Student: The target is a bacterial ketohydroxyglutarate aldolase: MEQIIVTIDEQHLADIQTVANNLQFLGMTVDNILSVSGIITGSAPRSLIPSLKAVPGVLDVEEDKEMRAI

The starting nanobody is: QVQLVESVGGLVQPGDSLRLSCAASGPTSSIFAMAWFRQVPGKEREFVSHILWDGITGYADSVEGRFTISRDSAKRTVYLQMNTLAPEDTAAYYCAAPYRLSKDPDSPKYGHSWGQGTLVTVSS

Folding the sequences together gives this model.
Amino acid sequence: MEQIIVTIDEQHLADIQTVANNLQFLGMTVDNILSVSGIITGSAPRSLIPSLKAVPGVLDVEEDKEMRAI
Amino acid sequence: QVQLVESVGGLVQPGDSLRLSCAASGPTSSIFAMAWFRQVPGKEREFVSHILWDGITGYADSVEGRFTISRDSAKRTVYLQMNTLAPEDTAAYYCAAPYRLSKDPDSPKYGHSWGQGTLVTVSS
Repeated sequence: MEQIIVTIDEQHLADIQTVANNLQFLGMTVDNILSVSGIITGSAPRSLIPSLKAVPGVLDVEEDKEMRAI
Repeated sequence: QVQLVESVGGLVQPGDSLRLSCAASGPTSSIFAMAWFRQVPGKEREFVSHILWDGITGYADSVEGRFTISRDSAKRTVYLQMNTLAPEDTAAYYCAAPYRLSKDPDSPKYGHSWGQGTLVTVSS
């Protein structure tokens, strides 16, 4: 299980709850829906990320982890 | 109105295999994914597996490596091959399909269909 951040396209902002429901049908646990910013947060197995990216209205799916310069 | 019909489940022994099927009818071209969920009495329904219209598959951690989702060439029937079954796999298994209701890109709407459920029992 990974903490993930889902970014929603502007065409689907008015229906962000519907996108969240579709993400849940594909196995995401939805924790927060941030409708002003078009962000849905929650958790899913890492292996599901390619499938979640394919949900209509999803621009991107990122793991919620700190990036460090090396 | 997408309709889903699951196959008959069964009673099996630990270590056995069982294959479930889910046949979709109606406007199946509006389906973008099909999924399996399961529910043990007294617990919340949990995700098992999905297959997207383009063939991408996904699995819950608890079944990955033991269960395989697939579909027929007509994309109207989805299968769940369940191998190495254990007592904790005992549940009612539900087929589910999210599908598109609206053709308006400015106001997209989605429906969600569920099968009636089928019982799989793995003896303890």

Tutor: Every structure and binding outcome here is predicted from a model of the interface, not measured.

Student: Numbering sequentially along each chain, Y59K/D106W changes binder Tyr59 in CDR2, which grazes target Pro45 and Leu48, and Asp106 in CDR3, which grazes target Gln11. Is binding diminished?

Tutor: Yes, greatly, the model predicts, and it cannot place the mutant reliably. Such light contacts don't explain the loss. The starting design remains our reference.

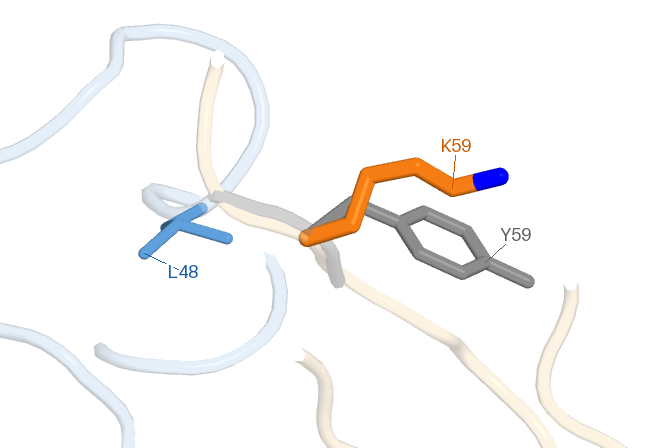
Y59K overlaid on the reference pose near target Leu48, with the old side chain gray, the new one orange and target residues blue. Only one of the repeated predictions is pictured each time, with dashes for its possible hydrogen bonds; some don't hold up in repeat predictions, and the text doesn't count them.

Student: Binder His50 in CDR2 rests against target Leu26 and Ser51, hydrogen-bonding to the former's backbone and to the latter. Lys109 in CDR3 brushes target Asp15. Does H50Q/K109H attach better?

Tutor: No, it is predicted to attach far less well, with no dependable pose. Glutamine may not reproduce the ring's bonding geometry, though either mutation could be responsible.

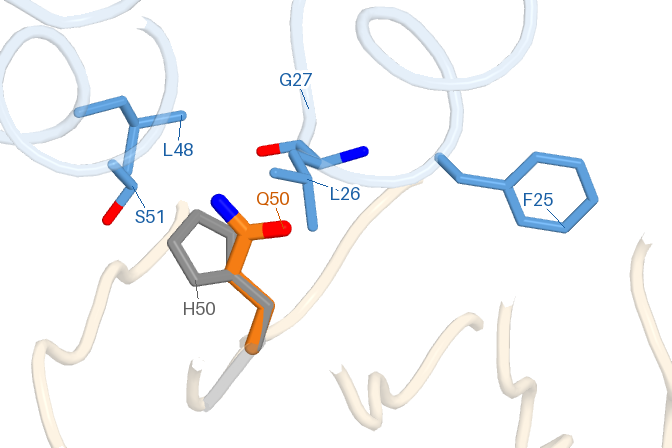
H50Q overlaid on the reference pose near target Leu26 and Ser51.

Student: In CDR3, Pro98 lies against target Phe25 and Pro105 skims target Gln11. P98L/P105A: keep or toss?

Tutor: Keep; predicted binding improves greatly, making this the reference. Leu98 reaches target Asn22, Phe25 and Leu26, while Ala105 just grazes target Pro56. Leucine plausibly covers that largely hydrophobic helix surface better, but removing two prolines may also reshape the loop, so the credit is shared.

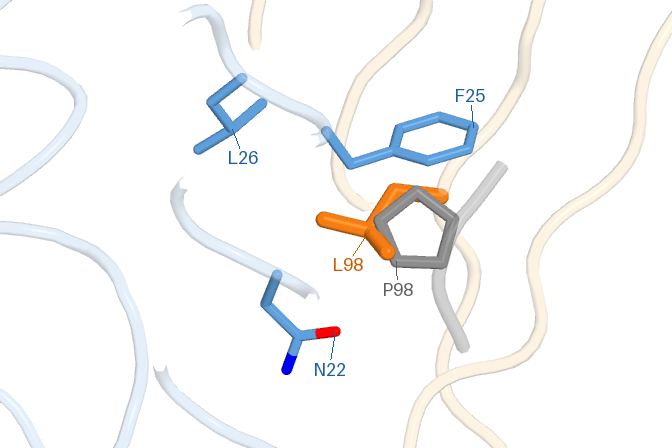
P98L beside target Asn22, Phe25 and Leu26.

Student: Also in CDR3, Pro108 contacts target His12, Asp15, Thr18 and Val19, and its backbone bonds to Asn22. His112 touches target Asn21 and Phe25 and hydrogen-bonds to Asn22. Characterise the outcome of P108T/H112Q.

Tutor: Improved binding is predicted, so both mutations join the reference. Thr108 trades target Thr18 for Pro56, keeps the backbone bond and adds a hydrogen bond to Asp15. Gln112 retains only Phe25. Threonine's hydroxyl and methyl may suit this mixed polar and greasy patch, though its effect isn't isolated.

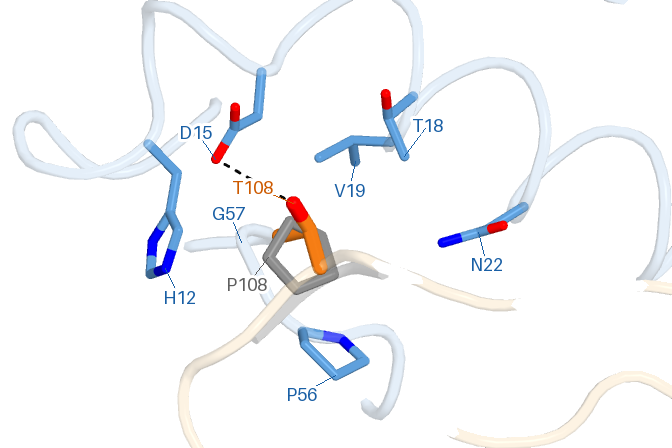
P108T among target His12, Asp15, Val19, Asn22 and Pro56.

Student: Binder Leu52 in CDR2 touches target Ser51, and Tyr110 in CDR3 touches target Asn22 and Pro56. Would L52N/Y110L be preferred over the reference?

Tutor: No, the reference binds far better in the model. Asn52 hydrogen-bonds to Ser51 and Leu110 keeps tyrosine's partners, but binder Leu98 leaves target Asn22. Perhaps a polar side chain at 52 costs more to bury than its bond repays.

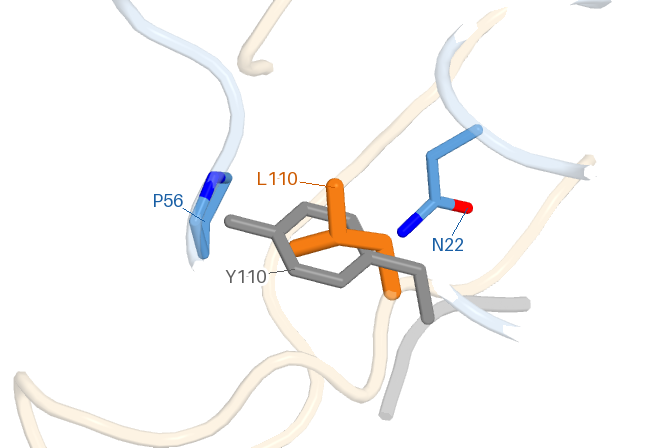
Y110L beside target Asn22 and Pro56.

Student: Binder Lys109 now has no lasting target contact. Is binding diminished in K109R?

Tutor: No, predicted binding is about the same. Arginine also finds no steady partner, which is probably why the swap matters little. Lysine stays.

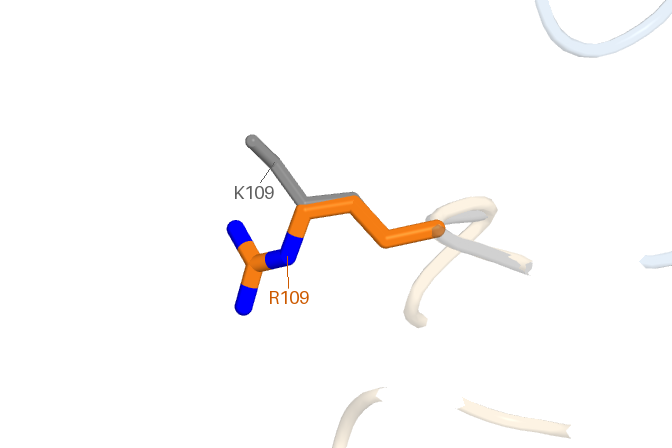
K109R, with no target residue close enough to draw.

Student: Ala97 in CDR3 only brushes target Phe25. After A97S, does the binder attach better?

Tutor: No, about as before by prediction. Serine brushes Phe25 too, and its hydroxyl gains no evident bond to the target. Alanine stays.

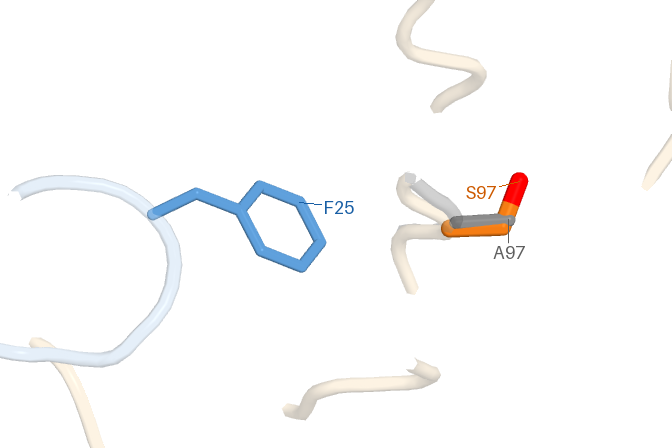
A97S beside target Phe25.

Student: H50W/Y59V replaces the histidine bonded to target Leu26 and Ser51, and the tyrosine skimming target Pro45, Ser47 and Leu48. Keep or toss?

Tutor: Toss; predicted binding worsens sharply, and no trustworthy pose emerges. Tryptophan may be too bulky for histidine's place, although valine could contribute.

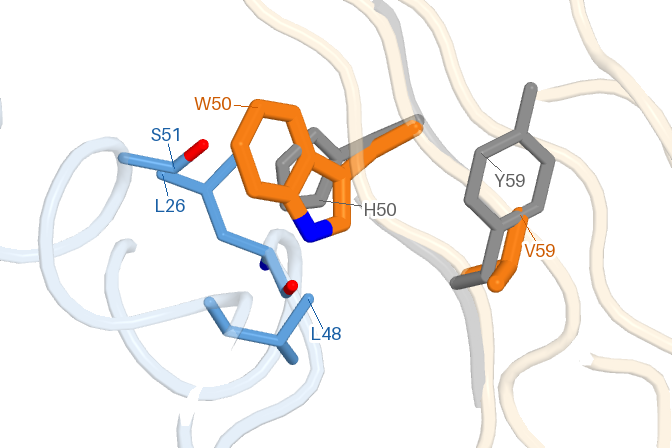
H50W/Y59V overlaid on the reference pose near target Leu26, Leu48 and Ser51.

Student: Phe32 in CDR1 rests on target Ala54 and Pro56, and binder Tyr110 on target Asn22 and Pro56. What is the outcome of F32S/Y110F?

Tutor: Essentially unchanged predicted binding, so the reference stands. Ser32 loses steady contact, Phe110 keeps both partners, and binder Leu98 leaves target Asn22. Binder Lys109 gains a salt bridge to target Asp15. Either the lost contacts matter little or gains offset them.

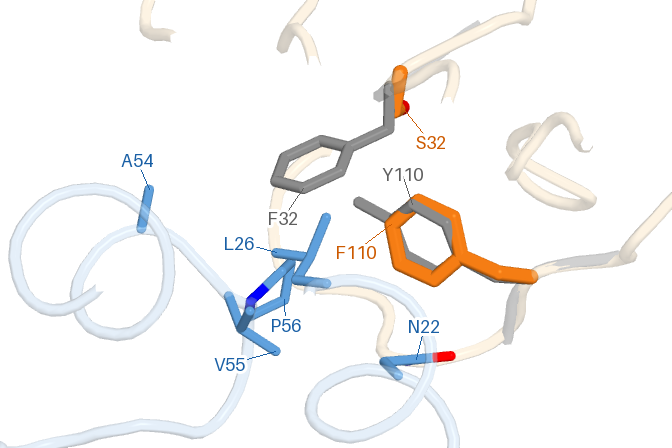
F32S/Y110F near target Asn22, Ala54 and Pro56.

Student: H50Y/L98F changes the histidine at target Leu26 and Ser51, and the leucine against target Asn22 and Phe25. Would this mutant be preferred?

Tutor: No, the reference is predicted to bind far better, and the mutant's placement is uncertain. Both side chains grow, so crowding at either is plausible.

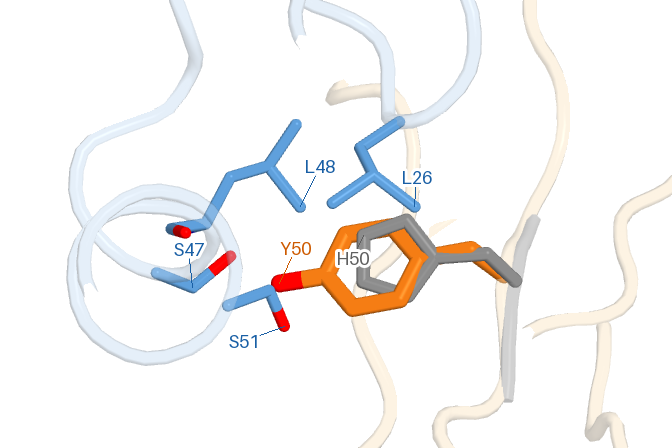
H50Y overlaid on the reference pose near target Leu26, Leu48 and Ser51.

Student: H50F alone replaces that histidine, with its hydrogen bonds to target Ser51 and the Leu26 backbone. Is binding diminished?

Tutor: Yes, severely in the prediction, with no reliable pose. This isolates position 50. Phenylalanine offers a flat ring without nitrogens, suggesting that histidine's hydrogen bonds, and perhaps its compact size, are what count.

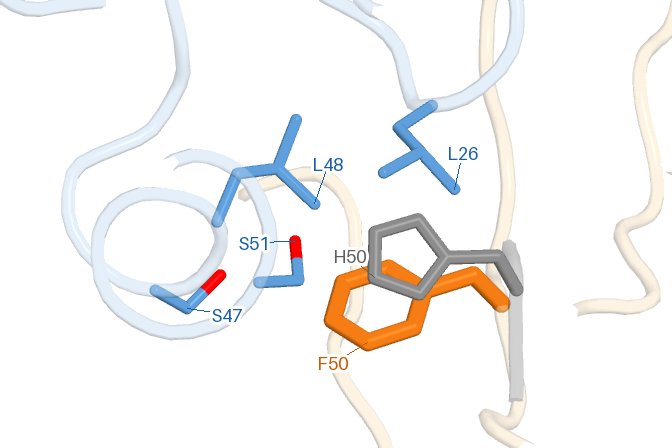
H50F near target Leu26, Leu48 and Ser51.

Student: Binder Thr108 bonds to target Asp15 and Asn22 and touches His12, Val19 and Pro56. Tyr110 meets target Asn22 and Pro56. Does T108I/Y110H attach better?

Tutor: No, modelled binding is about as before, and the reference stays. Ile108 keeps target His12, Asp15 and Pro56 but neither hydrogen bond, and His110 keeps only Asn22. Binder Asp106 also loses its backbone bond to target His12. The contacts don't explain the tie, but Thr108's bonds appear dispensable.

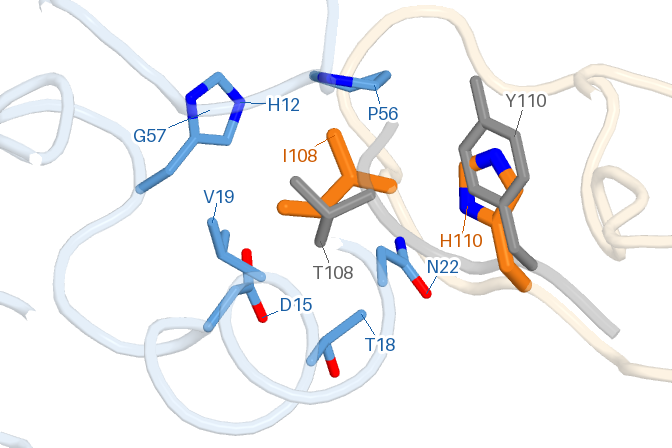
T108I/Y110H near target His12, Asp15, Asn22 and Pro56.

Student: L98H/T108W replaces the leucine on target Asn22 and Phe25, and the threonine bonded to target Asp15 and Asn22. Keep or toss?

Tutor: Toss; computed binding is much worse. His98 keeps both partners and adds a hydrogen bond to Asn22, but Trp108 touches only target His12 and Asp15. Binder Tyr110 loses target Pro56, Phe32 loses Ala54, and Asp106 loses its His12 bond. Tryptophan may push the loop aside, or histidine may suit Phe25 poorly.

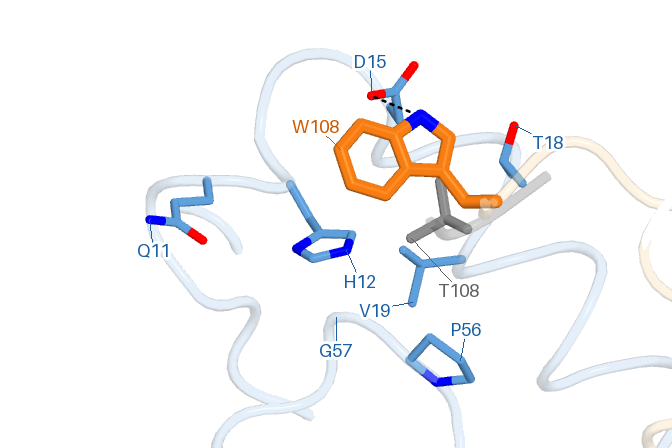
T108W near target His12, Asp15, Val19 and Pro56.

Student: Y110M changes only the tyrosine against target Asn22 and Pro56. Characterise the outcome.

Tutor: Predicted binding improves, and this becomes the reference. Methionine has the same partners, so contacts alone don't explain the gain. Its flexible, unbranched chain may fit between them better than a ring or a branched leucine, though the other replacements here all came with a second mutation.

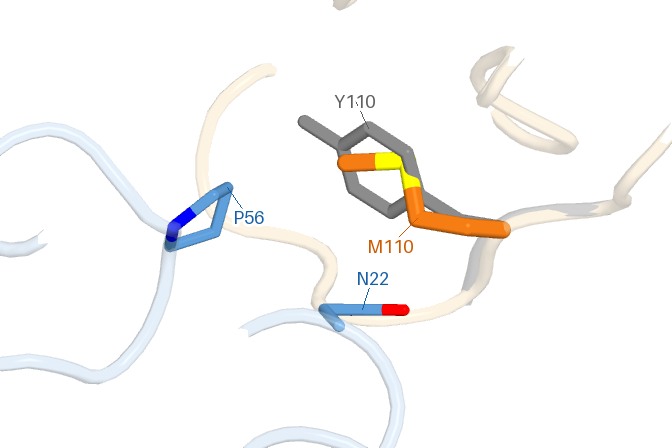
Y110M beside target Asn22 and Pro56.

Student: Binder Tyr59 skims target Pro45, Ser47 and Leu48, and Ser107 in CDR3 skims target Pro56. Would Y59H/S107D be preferred?

Tutor: No; neither it nor the reference is predicted to bind better, so we leave it. Both new residues make the same glancing contacts, which suggests there is some latitude at these edges.

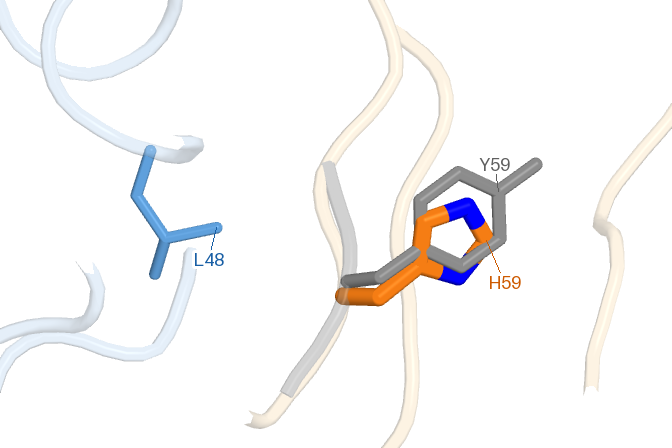
Y59H beside target Leu48.

Student: H50M/Y59V replaces the histidine bonded to target Leu26 and Ser51, and that lightly touching tyrosine. Is binding diminished?

Tutor: Yes, heavily, in the model. Met50 touches target Leu48 and Ser51 but makes neither hydrogen bond, and binder Leu52 loses target Leu26. Val59's backbone bonds to target Ser47. Losing histidine's bonds is the likely cost, consistent with H50F.

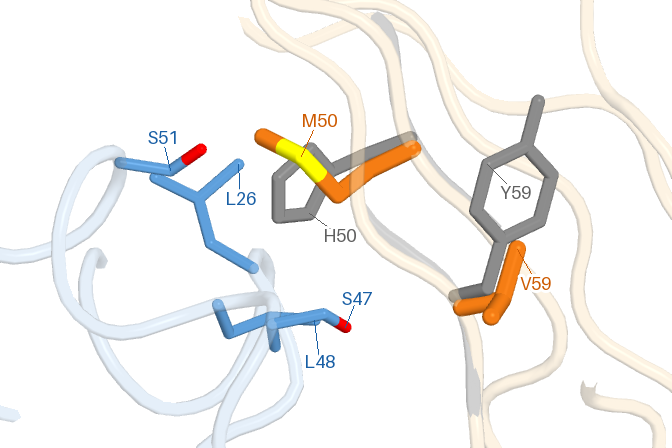
H50M/Y59V near target Leu26, Ser47, Leu48 and Ser51.

Student: Binder Leu52 now rests on target Leu26 and Ser51, while Ser107 grazes target Pro56. Does L52Y/S107D attach better?

Tutor: No, it is expected to attach less well. Tyr52 keeps both partners, adds target Ala54 and bonds to the Ser51 backbone, and Asp107 still grazes Pro56. However, binder Phe32 loses target Val55 and Ala35 loses Phe25. Since S107D appeared in a neutral mutant, tyrosine is the likelier cause, perhaps by displacing its neighbours.

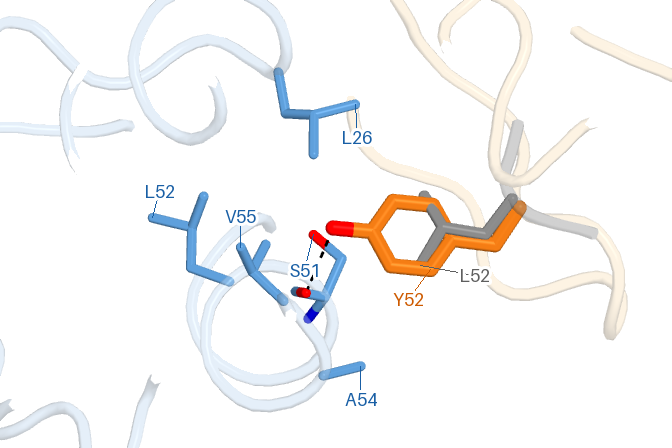
L52Y near target Leu26, Ser51, Ala54 and Val55.

Student: Gly58 in CDR2 scarcely reaches target Leu48. G58N: keep or toss?

Tutor: Toss; predicted binding worsens. Asn58 leans on Leu48 and hydrogen-bonds to target Ser51, but binder Leu52 loses target Leu26, Ile56 loses Ser51, and Asp61 loses Pro45. A side chain here may prop CDR2 away from the target.

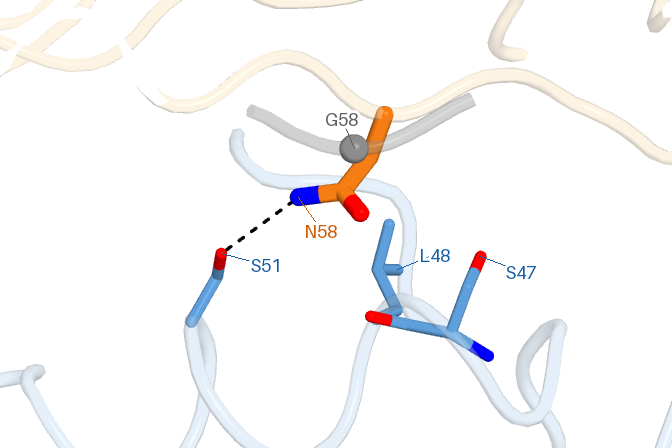
G58N beside target Ser47, Leu48 and Ser51.

Student: L52V/G58R changes the leucine on target Leu26 and Ser51, and the glycine near target Leu48. What is the outcome?

Tutor: Strongly impaired binding is predicted. Val52 reaches only Ser51, while Arg58 lies against target Ser47 and Leu48. Binder Ala35 and Phe37 lose target Phe25, and Phe47 loses Leu26. Valine may be too short, and arginine may lift the binder off those hydrophobic residues.

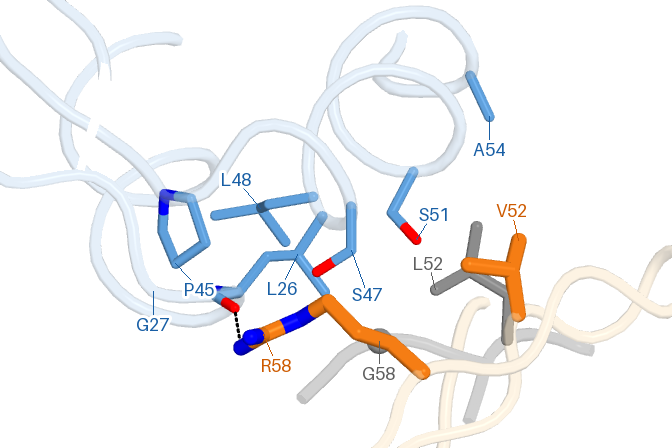
L52V/G58R near target Leu26, Ser47, Leu48 and Ser51.

Student: Which design is best overall?

Tutor: The one carrying P98L/P105A/P108T/Y110M/H112Q, which has a confidently modelled interface and is predicted to bind far better than the start: QVQLVESVGGLVQPGDSLRLSCAASGPTSSIFAMAWFRQVPGKEREFVSHILWDGITGYADSVEGRFTISRDSAKRTVYLQMNTLAPEDTAAYYCAALYRLSKDADSTKMGQSWGQGTLVTVSS

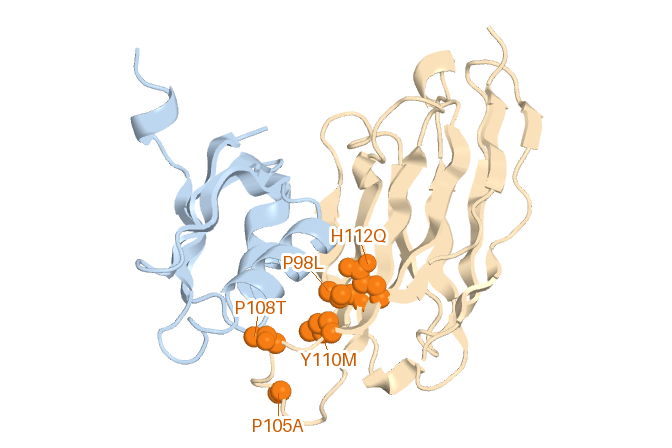
The final complex, with the target pale blue, the binder pale orange and the mutated side chains as orange spheres.

Student: What does this target want from a binder?

Tutor: The predictions favor hydrophobic cover for target Phe25 and Leu26. Binder Ala35, Phe37, Ala96 and Leu98 surround Phe25 along with Gln112, while Phe47 and Leu52 meet Leu26. The clearest requirement is binder His50, hydrogen-bonded to target Ser51 and the Leu26 backbone. Every mutant replacing it fares far worse.

In CDR3, they favor leucine at 98, a modestly sized residue such as threonine at 108 near target Asp15, and flexible methionine at 110 against target Asn22 and Pro56. Positions 97 and 109 tolerate conservative swaps.

In CDR2, they favor keeping leucine at 52 and glycine at 58. Avoid large aromatics at 50, 52 and 108, and be wary of new hydrogen bonds that come at the expense of the surrounding hydrophobic fit.